User: A phenylalanine sits in a loop just past a glutamate-rich helix on this target, a bacterial reverse transcriptase-like protein. How does an 80-residue minibinder meet that surface?

Target: MSRIVKDSKVLGGKPHIRGTKIPCELILELLASGNSFKEICEEFPKITEEDIQATLSYALDLMKRETIPLPVPKKGLVIYIDGASRGNPGPAGVGVIIYDEKKKLVDELCEYIGKTTNNVAEYQALLIALERARSLGTETLTVYSDCELLVRQMAGEYRVKDRTLKDFYQKARGNLKNFKKVDIRHIARGRNKRADRLANKGINLKG

Starting binder: MFKMLFAALDFFKKYISPSSAEEIERRLREMSAAGTPPDEEFFKLAVKKMPSQVLDVLEAFASQSKNPHMKEMGEFLKKR

Predicted structure:
């Protein structure tokens, strides 16, 4: 007889210790919080050391399946970025919108980035987008920006003369190496309204 | 008792709204700081803020504890 059972009436079928309705995940949370086997068994007499060991074995089996095979990463992301400032320089914010390859919304970000120029805000938006895409585990991505200067500089078509922008440019180029393919494209300002609204919202978050 | 209640709250947060989790956590911190056990007002808060299947787990957890205040919570939840 298994010590770990599933019942649809217990959190939609999450595994629990037989006869207790205590989810395995709750036992793991107690252990992770620094409670020992002994402390748990003394507090909950119906829970045995073997039940806790079975819980750990169940979790270990799940982890073995997860590592071979790994979860399939998203094939590609489509990202819209905008940087905004109120003055040049002035209070600035970034907006980032991330869709999956089926155009389903994955994430939205906005952030206050202090006082800076509009071009620096645009590059900061790119850096934030690349870091977020990296954490989401995508192999490829397309980034849309309404900042033609940024797009042409990243494509190698325009030279980066400004010392401050050059630092951001070099960081962005370095971050591209974390992906199999990154495609940075220009779009008209009228087609980037959502990212613009997020960037302006970011200015209001004053951090 | 409060150490295990806070650990259990970390588990339950996955099933309740952030605002509900914050209110429950605030109440637990207040009681912990005052050295007072969870009372009927806390039990009523849990019933109000948590879904039925989550309350079933909390009831089972509380009822199986040797701590008399946890057992009191389990009995209250059983009668809900």
């Amino acid at each position: 007889m298994s010590r770990i059972v599933k019942d649809s009436k217990v959190l939609g079928g999450k595994p629990h210790i037989r006869g207790t309705k205590i989810p395995c995940e709750l036992i793991l949370e107690l252990l992770a919080s620094g409670n020992s086997f002994k402390e748990i068994c003394e507090e909950f007499p119906k829970i045995t050391e073997e039940d806790i060991q079975a819980t750990l074995s169940y979790a270990l089996d799940l982890m073995k399946r997860e590592t071979i095979p790994l979860p399939v990463p998203k094939k590609g992301l489509v990202i819209y970025i905008d940087g905004a400032s109120r003055g040049n320089p002035g209070p600035a914010g970034v907006g980032v919108i991330i869709y999956d390859e089926k155009k389903k919304l994955v994430d939205e970000l906005c952030e206050y980035i202090g006082k800076t120029t509009n071009n620096v805000a645009e590059y900061q938006a790119l850096l934030i987008a690349l870091e977020r895409a990296r954490s989401l585990g995508t192999e490829t991505l397309t980034v849309y920006s309404d900042c033609e200067l940024l797009v042409r500089q990243m494509a190698g078509e325009y030279r980066v003369k400004d010392r401050t922008l050059k630092d951001f440019y070099q960081k962005a180029r370095g971050n591209l190496k974390n992906f199999k393919k990154v495609d940075i494209r220009h779009i008209a300002r009228g087609r980037n309204k959502r990212a613009d609204r997020l960037a302006n919202k970011g200015i209001n978050l004053k951090g | 008792m409060f150490k295990m209640l806070f650990a259990a709250l970390d588990f339950f947060k996955k099933y309740i709204s952030p605002s509900s989790a914050e209110e429950i956590e605030r109440r637990l911190r207040e009681m912990s700081a005052a050295g007072t056990p969870p009372d009927e007002e806390f039990f009523k808060l849990a019933v109000k803020k948590m879904p039925s299947q989550v309350l079933d787990v909390l009831e089972a957890f509380a009822s199986q504890s040797k701590n008399p205040h946890m057992k009191e919570m389990g009995e209250f939840l059983k009668k809900r």

Reply: Binder helices 1 and 4 cover that residue, F44, and the target's hydrophobic L11, P23, L26 and L30, with E25, E29 and E43 at the rim. Every structure and binding effect here is computed, not measured.

User: What do Q53K and F61Y do together?

Reply: The candidate scores about level with the start, which remains the incumbent. Binder Q53 hydrogen-bonds to the backbone of target L11 and G12, whereas K53 meets N204, L205 and G207, suggesting a different pose. Y61 keeps target L26 and F44 but leaves L30.

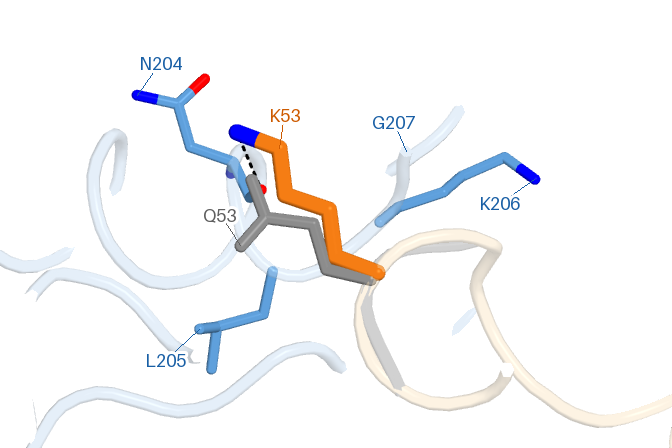
Q53K near target N204, L205 and G207, with the old binder overlaid on the new pose; old side chains are gray, new ones orange and target residues blue. Only one of the repeated predictions is pictured each time, with dashes for its possible hydrogen bonds; only those that persist from model to model count as bonds in the text.

User: And F61Y alone?

Reply: It is expected to enhance affinity and becomes the incumbent. The helix 4 ring again keeps target L26 and F44 while losing L30, and binder Y15 gains a hydrogen bond to target K14. Tyrosine preserves aromatic packing, but its hydroxyl has no evident partner, so the gain is not fully explained.

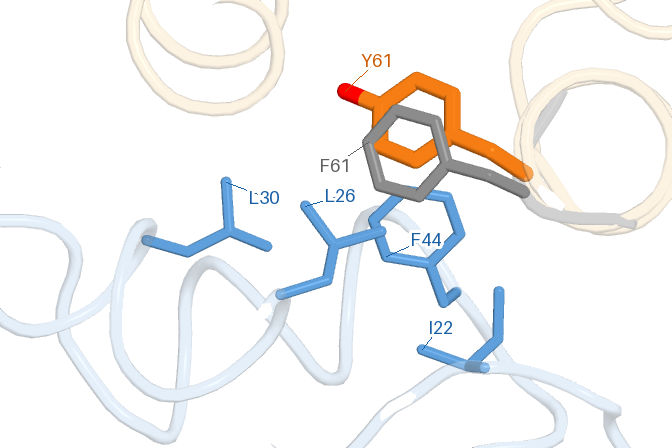
F61Y among target I22, L26, L30 and F44.

User: How about F11I with the reversal Y61F?

Reply: The pair scores far below the incumbent, with no reliable placement. Binder F11, in helix 1, had spanned target L11, P23, E25, L26 and E29. A shorter, branched isoleucine may not cover that patch, though the reversal also undoes the earlier gain.

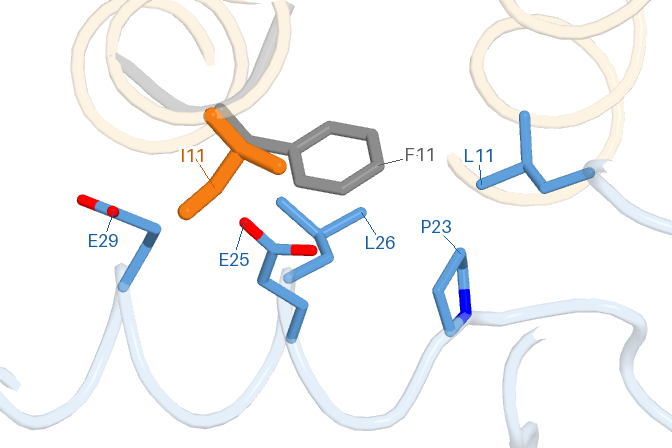
F11I laid onto the earlier pose, beside target L11, P23, E25, L26 and E29.

User: What about A7D and N67K?

Reply: They are predicted to bind worse. Binder A7 rests on target L30, while D7 instead meets S33 and hydrogen-bonds to N35. Loop residue K67 turns a faint contact with target E43 into a salt bridge. Placing a charge near the leucine may cost more than these bonds repay, but neither edit is isolated.

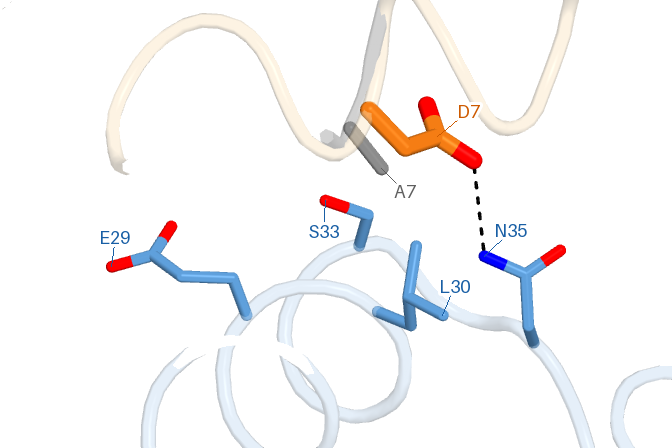
A7D near target E29, L30, S33 and N35.

User: Suppose helix 4 takes Q53L and A60L?

Reply: That is expected to hurt greatly, and the binder's position becomes uncertain. Leucine cannot make Q53's side-chain hydrogen bonds to the target backbone. Binder A60 only grazes target T20, K21 and I22, yet a larger residue might crowd them. Either edit could be responsible.

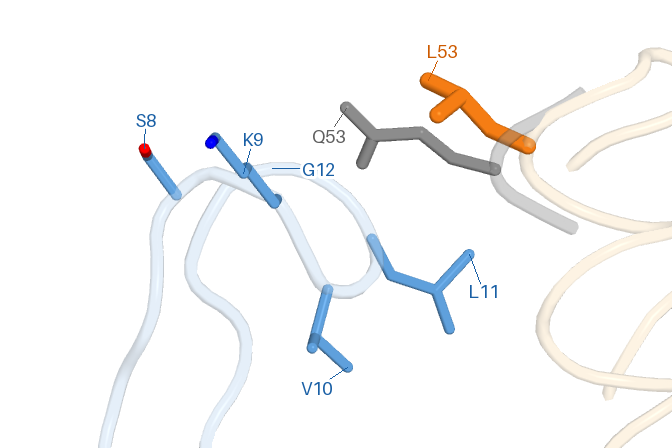
Q53L beside target S8 through G12.

User: And M4F with Q53N?

Reply: The modelled interaction gets stronger, making this the incumbent. In helix 1, binder M4 touched target N35, E39, I40, E43 and F44. F4 settles against L30, E43 and F44, plausibly a good hydrophobic seat for a ring, and neighbouring binder K3 gains a hydrogen bond to target N35. The shorter N53 gives up the backbone bonds and just brushes target L11.

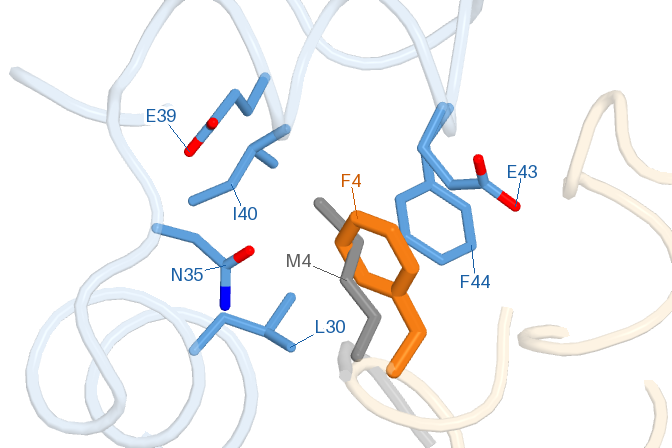
M4F among target L30, N35, E39, I40, E43 and F44.

User: What happens with D10K and Q64L?

Reply: Predicted binding is essentially unchanged, so the incumbent stays. Binder K10 replaces a like-charge encounter with target E29 by a salt bridge. L64 keeps target T20 and K46 and adds I22, but loses glutamine's hydrogen bond to the T20 backbone. A gain and a loss may be cancelling.

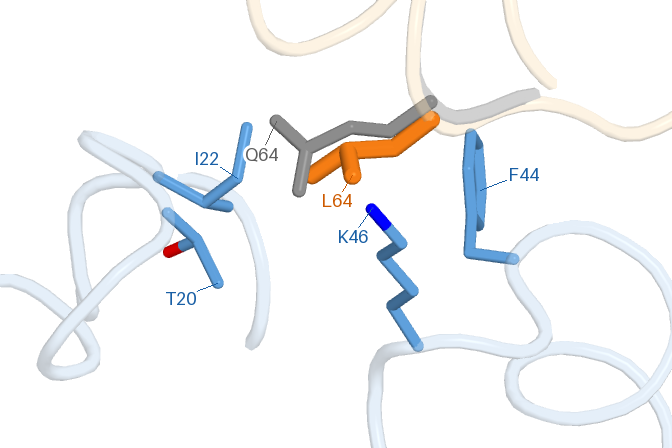
Q64L near target T20, I22, F44 and K46.

User: How do F11W and S65I fare?

Reply: They score far below the incumbent and yield no dependable pose. Tryptophan may be too bulky for F11's place between target L11, P23, E25 and L26. In the binder's loop, isoleucine removes the hydroxyl that lets S65 bond to target E43. Their effects cannot be separated.

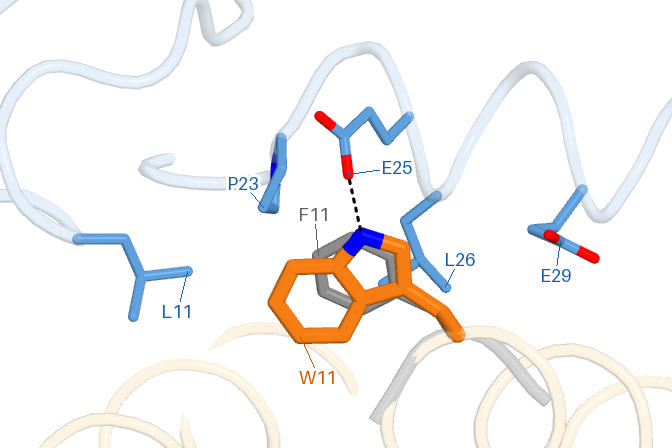
F11W beside target L11, P23, E25, L26 and E29.

User: What if D10K comes with A46N?

Reply: This candidate is predicted to bind better and becomes the incumbent. Binder K10 again swaps repulsion from target E29 for a salt bridge, while position 46, in helix 3, has no lasting target contact before or after. Charge matching is the likelier explanation, although an indirect effect of N46 remains possible.

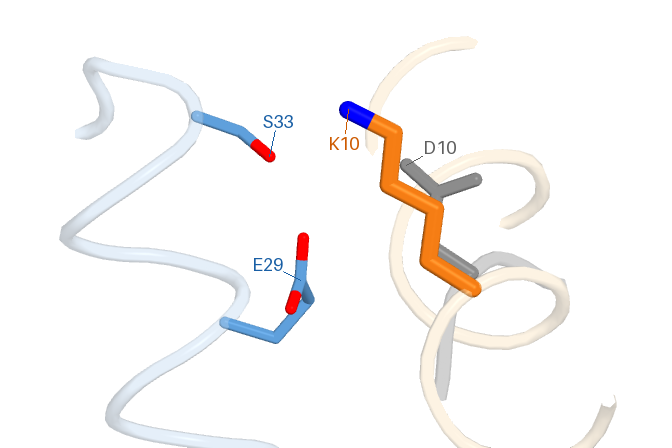
D10K beside target E29 and S33.

User: And Q64L by itself now?

Reply: It is expected to reduce affinity sharply. Binder L64 again adds target I22 at the expense of the T20 backbone bond, and binder Y15 loses target L11. That hydrogen bond seems worth more than extra hydrophobic contact, consistent with K10 offsetting its loss in the earlier pairing.

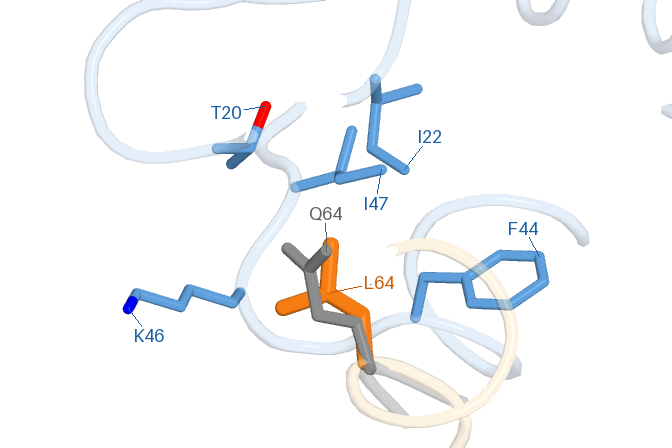
Q64L near target T20, I22, F44 and K46, with the old binder overlaid on the new pose.

User: What does A60D do?

Reply: The modelled interaction gets much weaker. Where alanine scarcely reached target T20 and K21, D60 presses against both, bonds to the K21 backbone and forms a salt bridge with K46. However, binder K3 loses target N35 and E39, and binder K14 trades target E25 for E111. The larger, charged residue may be pushing the binder out of position.

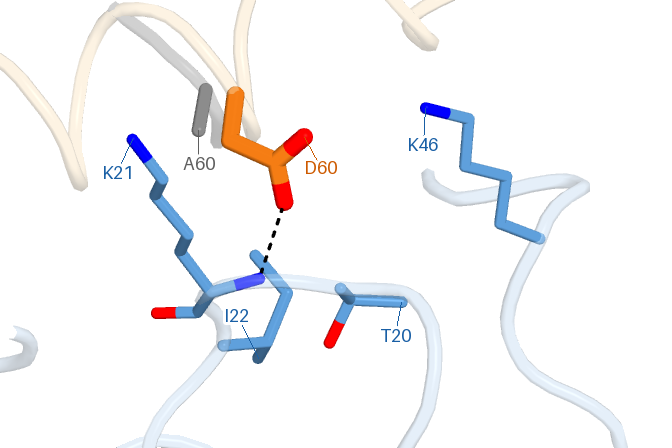
A60D near target T20, K21, I22 and K46, with the old binder overlaid on the new pose.

User: How about K48E?

Reply: It scores about the same and is not kept. Neither side chain at this helix 3 position steadily touches the target, which probably explains why reversing the charge matters little.

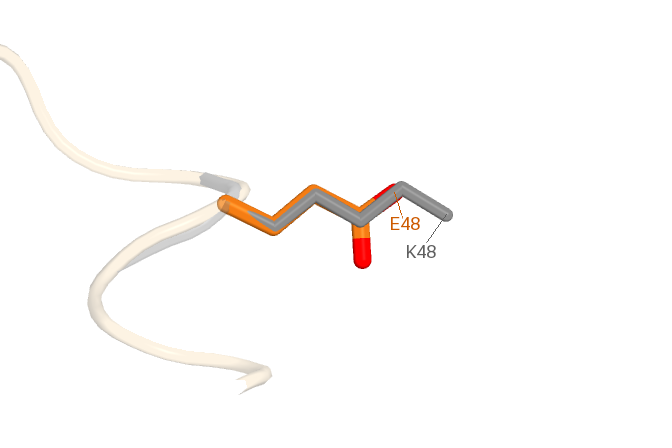
K48E, with the old binder overlaid on the new pose and no target residue close enough to draw.

User: And F11L?

Reply: The candidate is predicted to bind far worse. The binder's leucine retains target E25 and L26 but loses L11 and P23. Binder F12 picks up target L11 as Y15 lets it go. Hydrophobicity alone appears insufficient without the ring's reach.

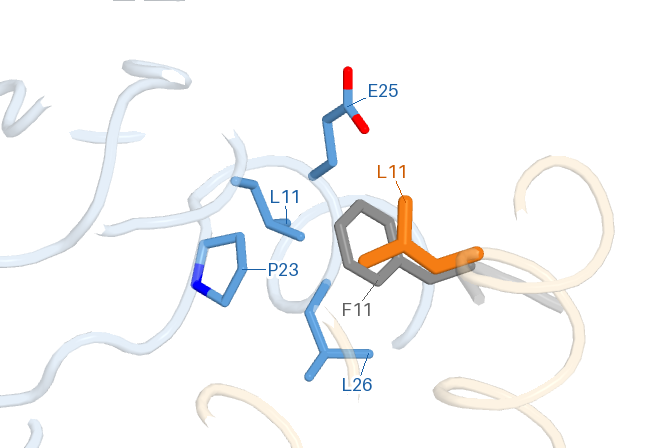
F11L beside target L11, P23, E25 and L26.

User: What about S19E together with A60D?

Reply: These edits are expected to hurt. Binder position 19, in helix 2, stays clear of steady target contact. D60 again bonds to the target K21 backbone, while binder Q64 loses its hold on target T20. Aspartate here seems to disrupt other contacts in both candidates carrying it.

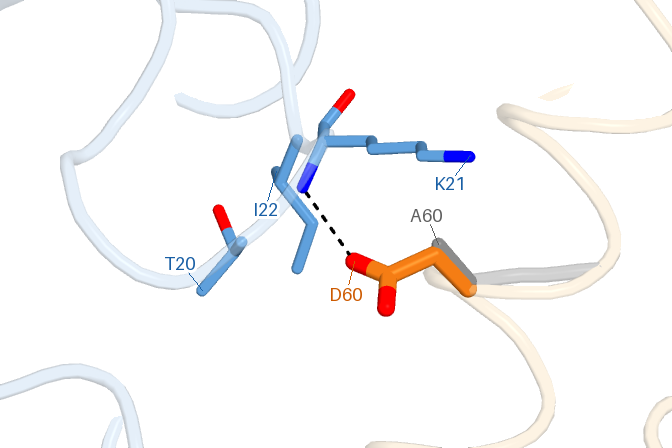
A60D beside target T20, K21 and I22.

User: What does the reversal N53Q do?

Reply: It scores below the incumbent. Binder Q53 regains contact with target K9 and L11 and the backbone bonds to L11 and G12, while binder Y61 loses target I22. The longer side chain may seat helix 4 less well, but the contacts do not settle this.

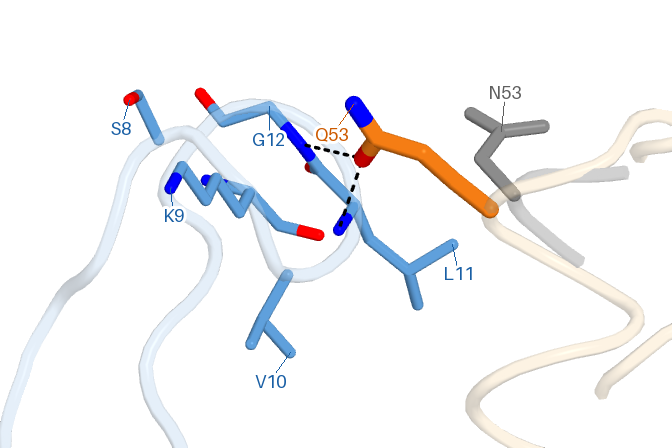
N53Q beside target S8 through G12.

User: Which design comes out best?

Reply: The one carrying M4F, D10K, A46N, Q53N and F61Y. It scores far above the start, with a confidently predicted interface.

Final binder: MFKFLFAALKFFKKYISPSSAEEIERRLREMSAAGTPPDEEFFKLNVKKMPSNVLDVLEAYASQSKNPHMKEMGEFLKKR

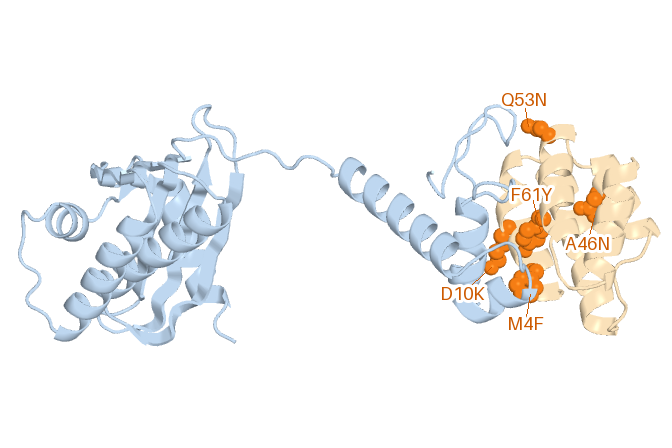
The whole final complex, target pale blue and binder pale orange, with side chains that differ from the start as orange spheres.

User: So what does this target want from a binder?

Reply: The predictions favor an aromatic core: binder F11 across target L11, P23, E25 and L26, Y61 against I22, L26 and F44, and probably F4 against L30 and F44. Binder A7, Y15 and V57 add hydrophobic contact. At the rim, binder lysines 3, 10 and 14 pair with target E39, E29 and E25. Binder Q64 supplies a hydrogen bond to the target T20 backbone, and S65 and K66 hold target E43.

On the binder, the predictions prefer asparagine to glutamine at 53 and a small alanine at 60. They disfavor leucine at 11 or 64 and aspartate at 60. Evidence against isoleucine or tryptophan at 11, aspartate at 7 and isoleucine at 65 is less certain, because each comes with another edit.